User: How does this antibody Fv sit on its target, the Fic-like C-terminal domain-containing protein from Gammaproteobacteria?
Target: MLTACRTPKKSSEIQDISGIKHRETFQRNYLDYLLKEDLLARTIPEKPKSPMQRYQTTAKGQQLLQGI
Starting design: VH: QVQLVQSGAEVKKTGSSVKVSCKASGYDVVKLLIHWVRQAPGQALEWMGHFFPFLGDIKYNDKFKGRVTLTVDRSMSTAYMELSSLRSEDTAMYYCKTRRRSRQYWGQGTMVTVSS VL: DIVMTQSPDSLAVSLGERATINCKSSQSLYNSDIKSNLLTWYQQKPGQPPKLLIYWTSKRFSGVPDRFSGSGSGTDFTLTISSLQAEDVAVYYCQNNLNFPLTFGQGTKVEIK

In silico complex, binder last:
Amino acid sequence: MLTACRTPKKSSEIQDISGIKHRETFQRNYLDYLLKEDLLARTIPEKPKSPMQRYQTTAKGQQLLQGI
Amino acid sequence: QVQLVQSGAEVKKTGSSVKVSCKASGYDVVKLLIHWVRQAPGQALEWMGHFFPFLGDIKYNDKFKGRVTLTVDRSMSTAYMELSSLRSEDTAMYYCKTRRRSRQYWGQGTMVTVSS
Amino acid sequence: DIVMTQSPDSLAVSLGERATINCKSSQSLYNSDIKSNLLTWYQQKPGQPPKLLIYWTSKRFSGVPDRFSGSGSGTDFTLTISSLQAEDVAVYYCQNNLNFPLTFGQGTKVEIK
């Protein structure tokens, strides 16, 4: 997940990688957790529902991957 | 705060396996990305791999490909590193470590000695 | 794999003097998304796990004294201890944080002259 999202990903691509079939479970229990913990961030934070929205591994997510 | 407590020292024969435990307290172990690092006596540190169960993120150092298995038991709040087909070169101190909220946490280390 | 090479292997420095440790990577450690060179420095004292000092070339980790600083870019990096203290006697390691595997340098032992 965090490695894959070094390149910005659509929510649907992240859901596919997660293996979580239920959209609401994915959104509330997976994607929202990653955003809350600042491991992923929106590329267009001012427009949360934009069809152009993507999600990218943050500096904190990268640090987690690198063990720092 | 998070605390990582590792299992005790082990003496193993070549060709056997070792399973080092890393008990996490203070946070849900499946929501920790735990790295494993080893250090042979008097030598450099060596990154073995990491596992983040919640996200399914797992990565191994290809040097250990096929010999290292990283797992987590949520009910025991414990991460495990298993190294198979042990060689004398695997004699080292083994560490688990993680990050939580801009702090780094290390286990105390587990000495594994491999003799023929 | 990215090879990390440190110099010198050991260093003796008088108390209060500057210690300088070099690290060279076999490939650039620059990440264009983060806009930083992903190099980390660790300190390790005997019988202890490593302690994180510097990440991303120059960022001091929480609780690390101001006398520790990091610099460099691309493939050439430096850890500087501006005024060596007795508690700074340790082995220092650089680490590649750009790509897996996260390889370490061979270490530099710092001693008091």

Expert: The structures and outcomes here come from a model, so they are plausible predictions that no measurement has verified. Numbering runs sequentially along each chain.

Both chains close around the target's last helix and its tail, A59 to I68. Heavy-chain H35, K97, R99 and Q104 hydrogen-bond to the backbone there, while light-chain L52, Y55 and W56 supply hydrophobic surface. CDR-H2 covers target M1, L2, Y30, Y33 and L34, and heavy-chain R100 forms a salt bridge with target E37.

User: What happens with heavy-chain R99N and light-chain Q95M?

Expert: The variant ranks lower than the starting design, which remains the reference. In CDR-H3, R99 hydrogen-bonds to target Q63 and the I68 backbone, whereas the shorter N99 only rests against L64 and G67. M95 in CDR-L3 gains just a faint contact with target Q66. The lost bonds may matter, but either mutation could be responsible.

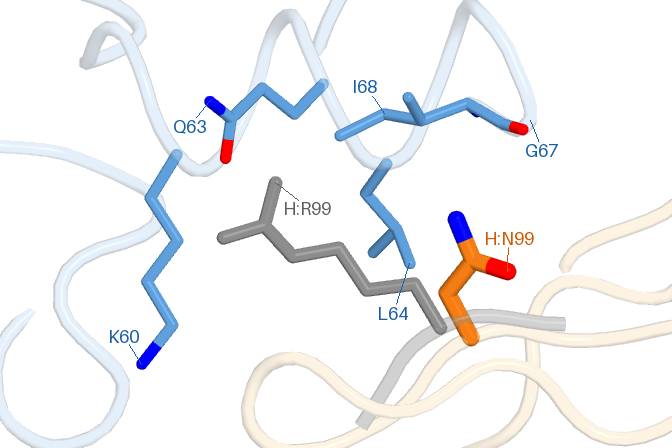
Heavy-chain R99N near target Q63, L64, G67 and I68, with the old side chain gray, the new one orange and target residues blue. Each close-up shows one of several predicted models, with close polar atoms joined by dashes; the description keeps to bonds found in a majority of the models.

User: And light-chain T40R with L98P?

Expert: The modelled interface deteriorates. In CDR-L1, T40 only grazes target I68, while R40 reaches G67 and bonds to the I68 backbone. P98 in CDR-L3 drops a faint contact with target R6, and heavy-chain L33 and H35 lose their hold on target L65. The bulky arginine may displace the tail, or proline may distort its loop.

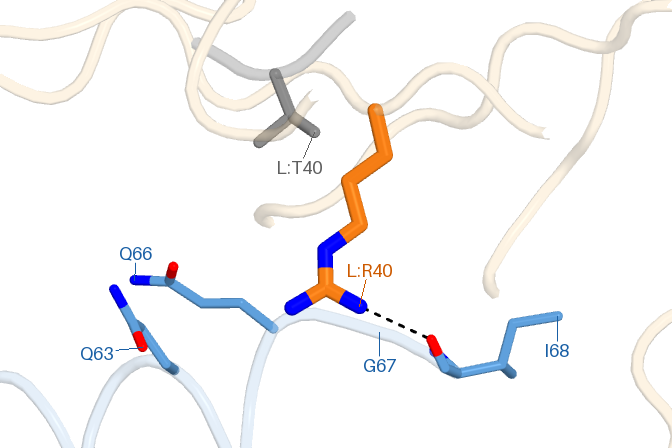
Light-chain T40R beside target Q66, G67 and I68.

User: What about light-chain L98V alone?

Expert: Its rank is essentially unchanged, so the reference stays. L98 merely brushes target R6 and the smaller valine makes no lasting contact, suggesting that this side chain contributes little.

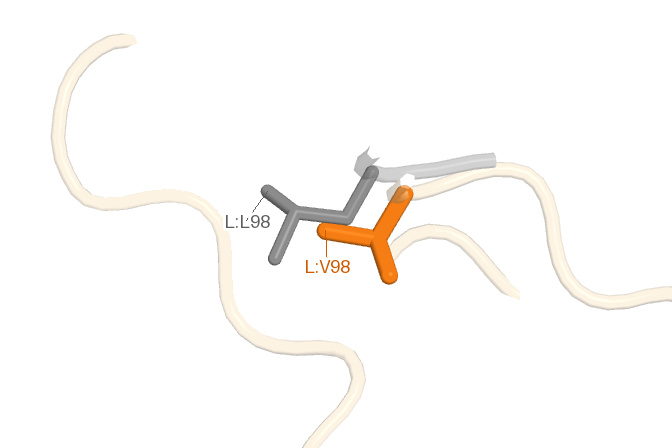
Light-chain L98V, with no target residue near enough to draw.

User: How does heavy-chain D57N fare?

Expert: It ranks about level and is not adopted. D57 in CDR-H2 accepts hydrogen bonds from the backbone of target M1 and L2, while neutral asparagine hardly reaches M1. Those bonds may be worth little, or a new contact between heavy-chain F54 and target L34 may compensate.

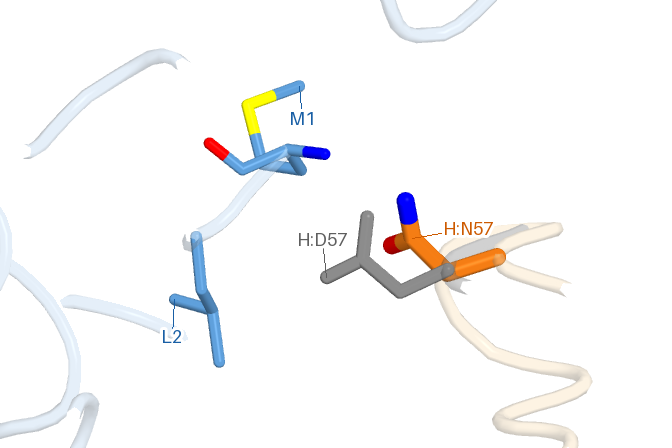
Heavy-chain D57N next to target M1 and L2.

User: Heavy-chain L33D together with R100H?

Expert: The pair is predicted to diminish binding. L33 in CDR-H1 lies against target L64 and L65, and aspartate keeps only L64. H100 in CDR-H3 loses the salt bridge to target E37. Placing a charge beside leucines and breaking an ion pair are both plausible costs.

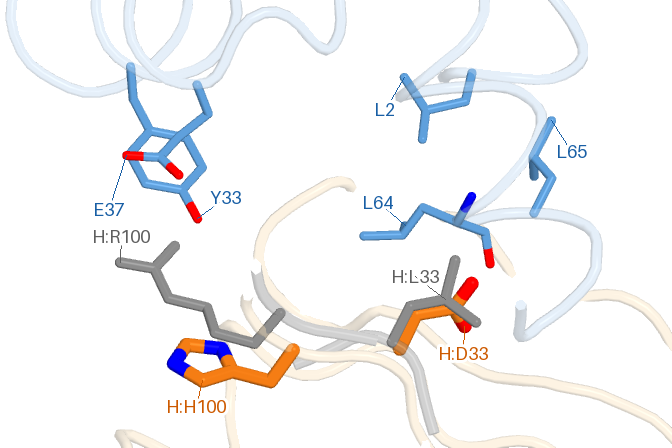
Heavy-chain L33D and R100H with target E37, L64 and L65.

User: What does light-chain Y55T do?

Expert: It brings a predicted loss. This framework tyrosine covers target I68. Threonine hydrogen-bonds to target Q66 instead, and heavy-chain R99 also lets go of I68. Although other heavy-chain residues move against I68, they apparently cannot replace the broad aromatic face.

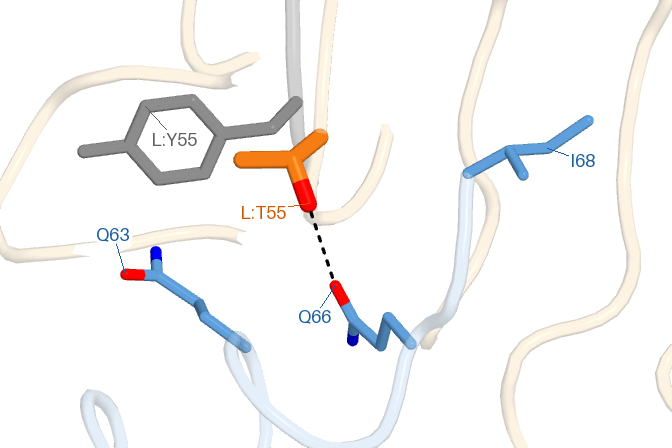
Light-chain Y55T among target Q63, Q66 and I68.

User: And light-chain N97Y?

Expert: This variant is predicted to bind worse. N97 in CDR-L3 touches target Q66 and bonds to it through its own backbone. Tyrosine spreads across Q62, Q66 and I68, but that backbone bond switches to target R6, and light-chain W56 loses target Q63. The large ring probably shifts how the helix sits.

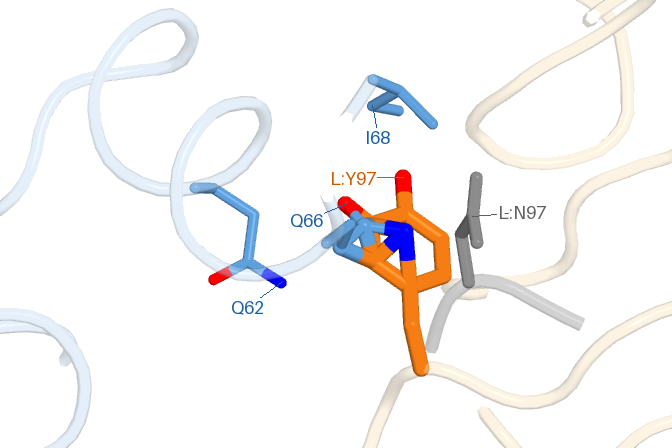
Light-chain N97Y with target Q62, Q66 and I68.

User: What about heavy-chain F52L with light-chain Y55I?

Expert: Together they rank lower. F52 in CDR-H2 spans target L2 and L64, while leucine only skims L64. I55 keeps target I68 and adds Q63, so the thinner contact at heavy-chain 52 is a candidate cause, though both mutations remove an aromatic ring.

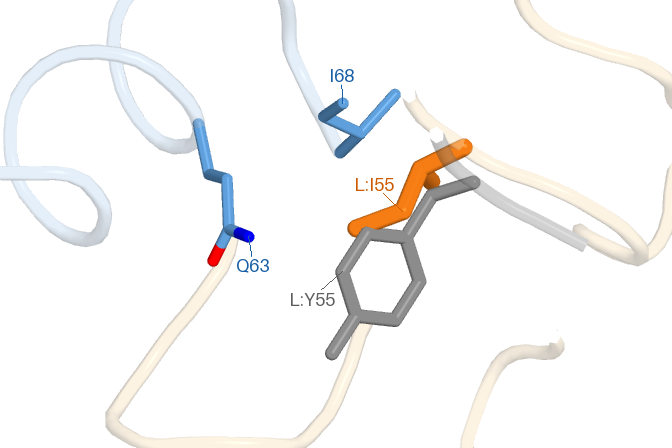
Light-chain Y55I beside target Q63 and I68.

User: How does heavy-chain R99P fare?

Expert: The modelled interface improves, and this becomes the reference. Proline gives up arginine's hydrogen bonds to target Q63 and I68 and nestles against L64, G67 and I68. Those bonds are evidently dispensable. A compact nonpolar ring may suit this spot and stiffen CDR-H3, neither of which the earlier asparagine offers.

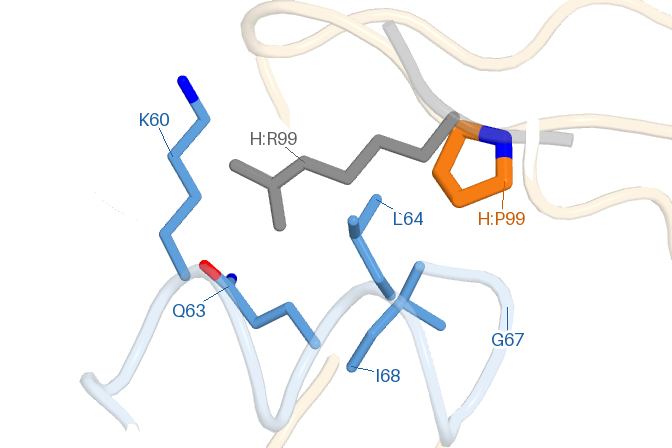
Heavy-chain R99P near target L64, G67 and I68.

User: What follows from heavy-chain L55W and light-chain N97Y?

Expert: A large predicted loss, with the model unable to place the antibody reliably. In the reference, L55 in CDR-H2 fits among target L2, Y30 and L34, and N97 holds target Q66. Tryptophan may be too big for that site, but N97Y is already unfavorable alone, and there are no dependable new contacts to interpret.

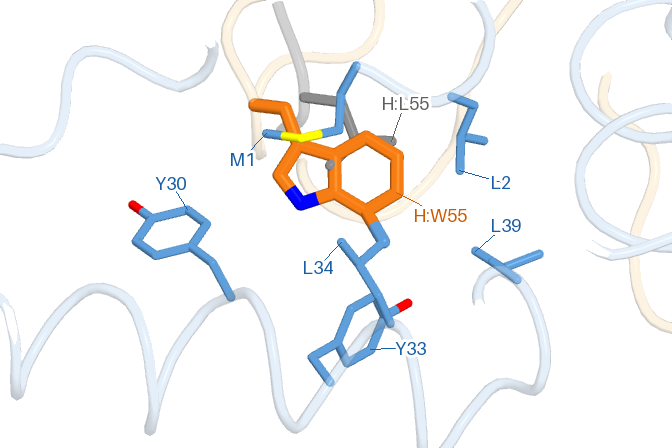
Heavy-chain L55W with target L2, Y30 and L34.

User: And heavy-chain P99R with Q104E?

Expert: That variant ranks far lower. In CDR-H3, the restored arginine only grazes target Q63 and L64, losing proline's close fit. Q104 hydrogen-bonds to the target's G67 backbone, whereas E104 just brushes I68. Glutamate cannot donate a hydrogen bond to a carbonyl, which may compound the cost of removing proline.

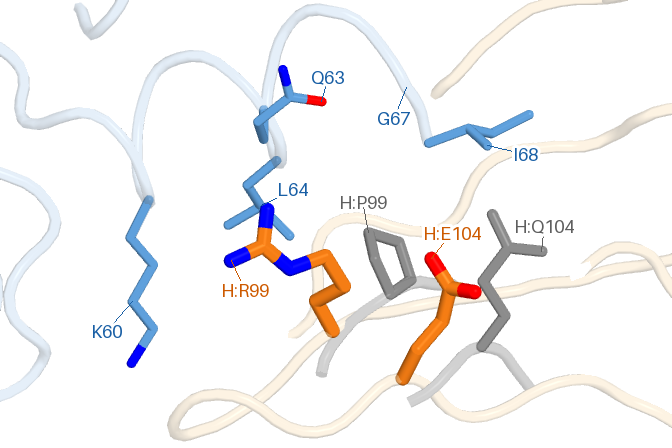
Heavy-chain P99R and Q104E around target Q63, L64, G67 and I68.

User: What does heavy-chain L33N do?

Expert: Predicted binding is about the same, and the mutation is not kept. Asparagine gives up leucine's contact with target L65, stays against L64 and bonds to its backbone. Heavy-chain H35 loses its own bond to L64, so this looks like an even trade.

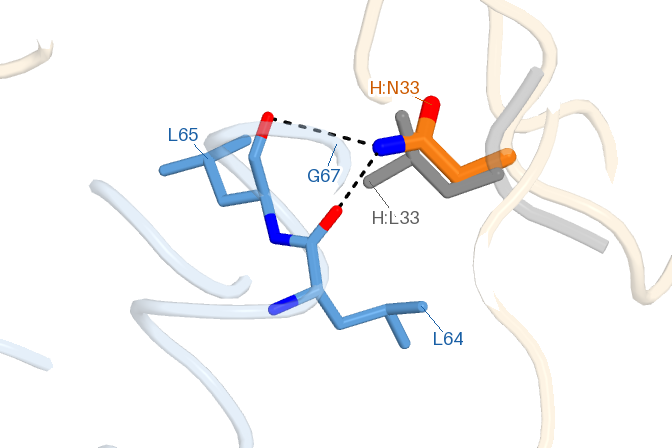
Heavy-chain L33N beside target L64, L65 and G67.

User: Heavy-chain D57S with light-chain T40A?

Expert: The modelled interface deteriorates. Serine loses aspartate's contact and backbone bond with target M1, and alanine loses threonine's faint touch on target I68. Since D57N sheds similar bonds without a penalty, the contacts do not clearly explain this result.

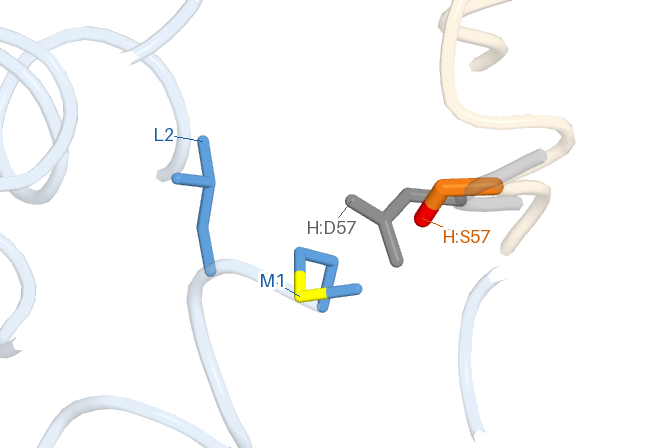
Heavy-chain D57S near target M1 and L2.

User: What about light-chain N31D and D33Q?

Expert: They are predicted to boost binding, and both enter the reference. The original CDR-L1 residues scarcely reach target R6. Now D31 forms a salt bridge with it, while Q33 hydrogen-bonds to R6 and the backbone of target T57. The loop's negative charge seems better placed, though the two contributions cannot be separated.

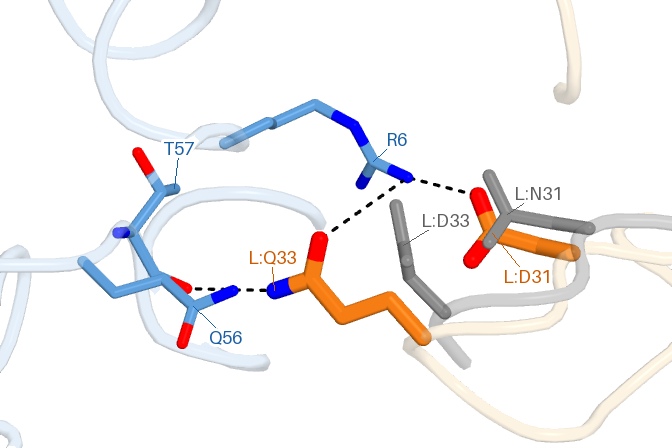
Light-chain N31D and D33Q with target R6, Q56 and T57.

User: And heavy-chain L33N with D57E?

Expert: The combination gives a predicted gain and becomes the reference. N33 exchanges leucine's contact with target L65 for backbone bonds to L64 and L65. The longer E57 keeps aspartate's bonds to target M1 and L2, adds the backbone and side chain of T3, and touches L65. L33N alone is neutral on an earlier reference, which points to glutamate's reach or to the pairing.

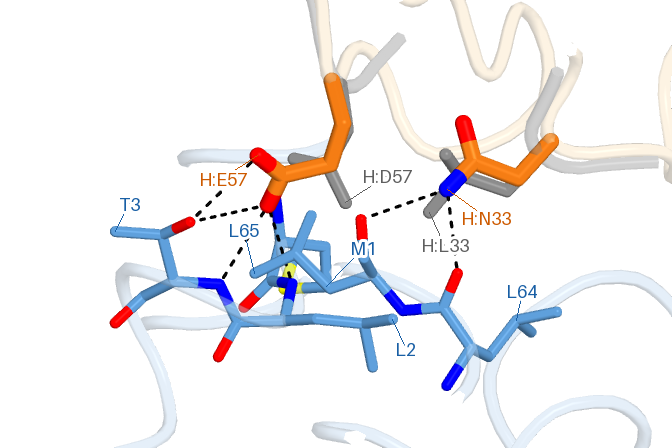
Heavy-chain L33N and D57E with target M1, L2, T3, L64 and L65.

User: How do heavy-chain H35N and L55S fare?

Expert: They rank about the same, leaving the reference in place. In CDR-H1, N35 loses histidine's bonds to the target's L65 and G67 backbone. S55 keeps a backbone bond with target M1 but sheds leucine's hydrophobic contacts. Heavy-chain F52 and F54 pick up target L2 and L34, which may offset this.

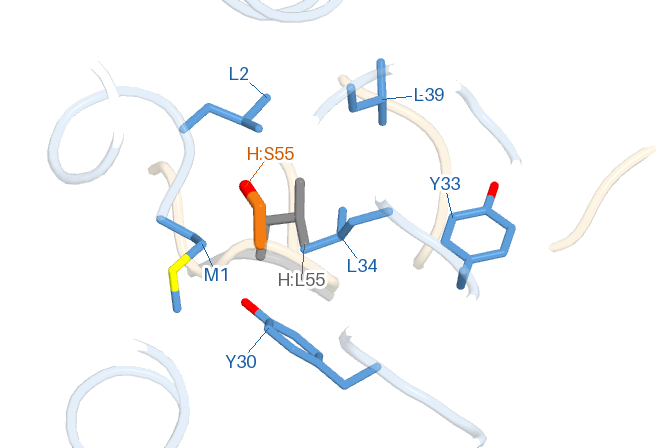
Heavy-chain L55S near target M1, L2, Y30 and L34.

User: Which design is best overall?

Expert: The one carrying heavy-chain L33N, D57E and R99P with light-chain N31D and D33Q. It ranks far higher than the start, and its interface is modelled with confidence.
Final design: VH: QVQLVQSGAEVKKTGSSVKVSCKASGYDVVKLNIHWVRQAPGQALEWMGHFFPFLGEIKYNDKFKGRVTLTVDRSMSTAYMELSSLRSEDTAMYYCKTPRRSRQYWGQGTMVTVSS VL: DIVMTQSPDSLAVSLGERATINCKSSQSLYDSQIKSNLLTWYQQKPGQPPKLLIYWTSKRFSGVPDRFSGSGSGTDFTLTISSLQAEDVAVYYCQNNLNFPLTFGQGTKVEIK

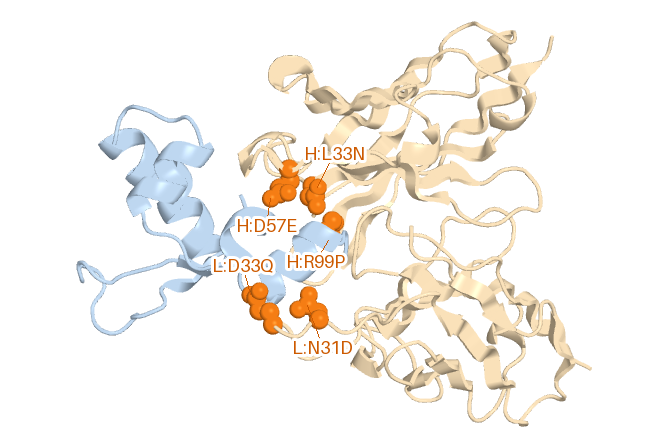
The whole final complex, with the target pale blue, the binder pale orange and the mutated side chains as orange spheres.

User: What does this target want from a binder?

Expert: The predictions favor a close fit around target L64 to I68: proline at heavy-chain 99, tyrosine at light-chain 55, a modest asparagine at light-chain 97, and backbone hydrogen-bond donors such as heavy-chain N33, K97 and Q104. Heavy-chain F52 and F54 provide aromatic cover for target L64, Y30 and Y33.

Around that core, they favor acidic and polar partners for target R6 at light-chain 31 and 33, glutamate at heavy-chain 57 for target M1 to T3, and arginine at heavy-chain 100 and 101 for target E37. Light-chain 98 and heavy-chain 35 and 55 appear to tolerate smaller residues.

The clearest things to avoid are threonine at light-chain 55 and tyrosine at light-chain 97. On evidence from paired mutations only, the predictions also disfavor extra bulk at heavy-chain 55 or light-chain 40, and acids at heavy-chain 33 or 104, facing the target's last helix and tail.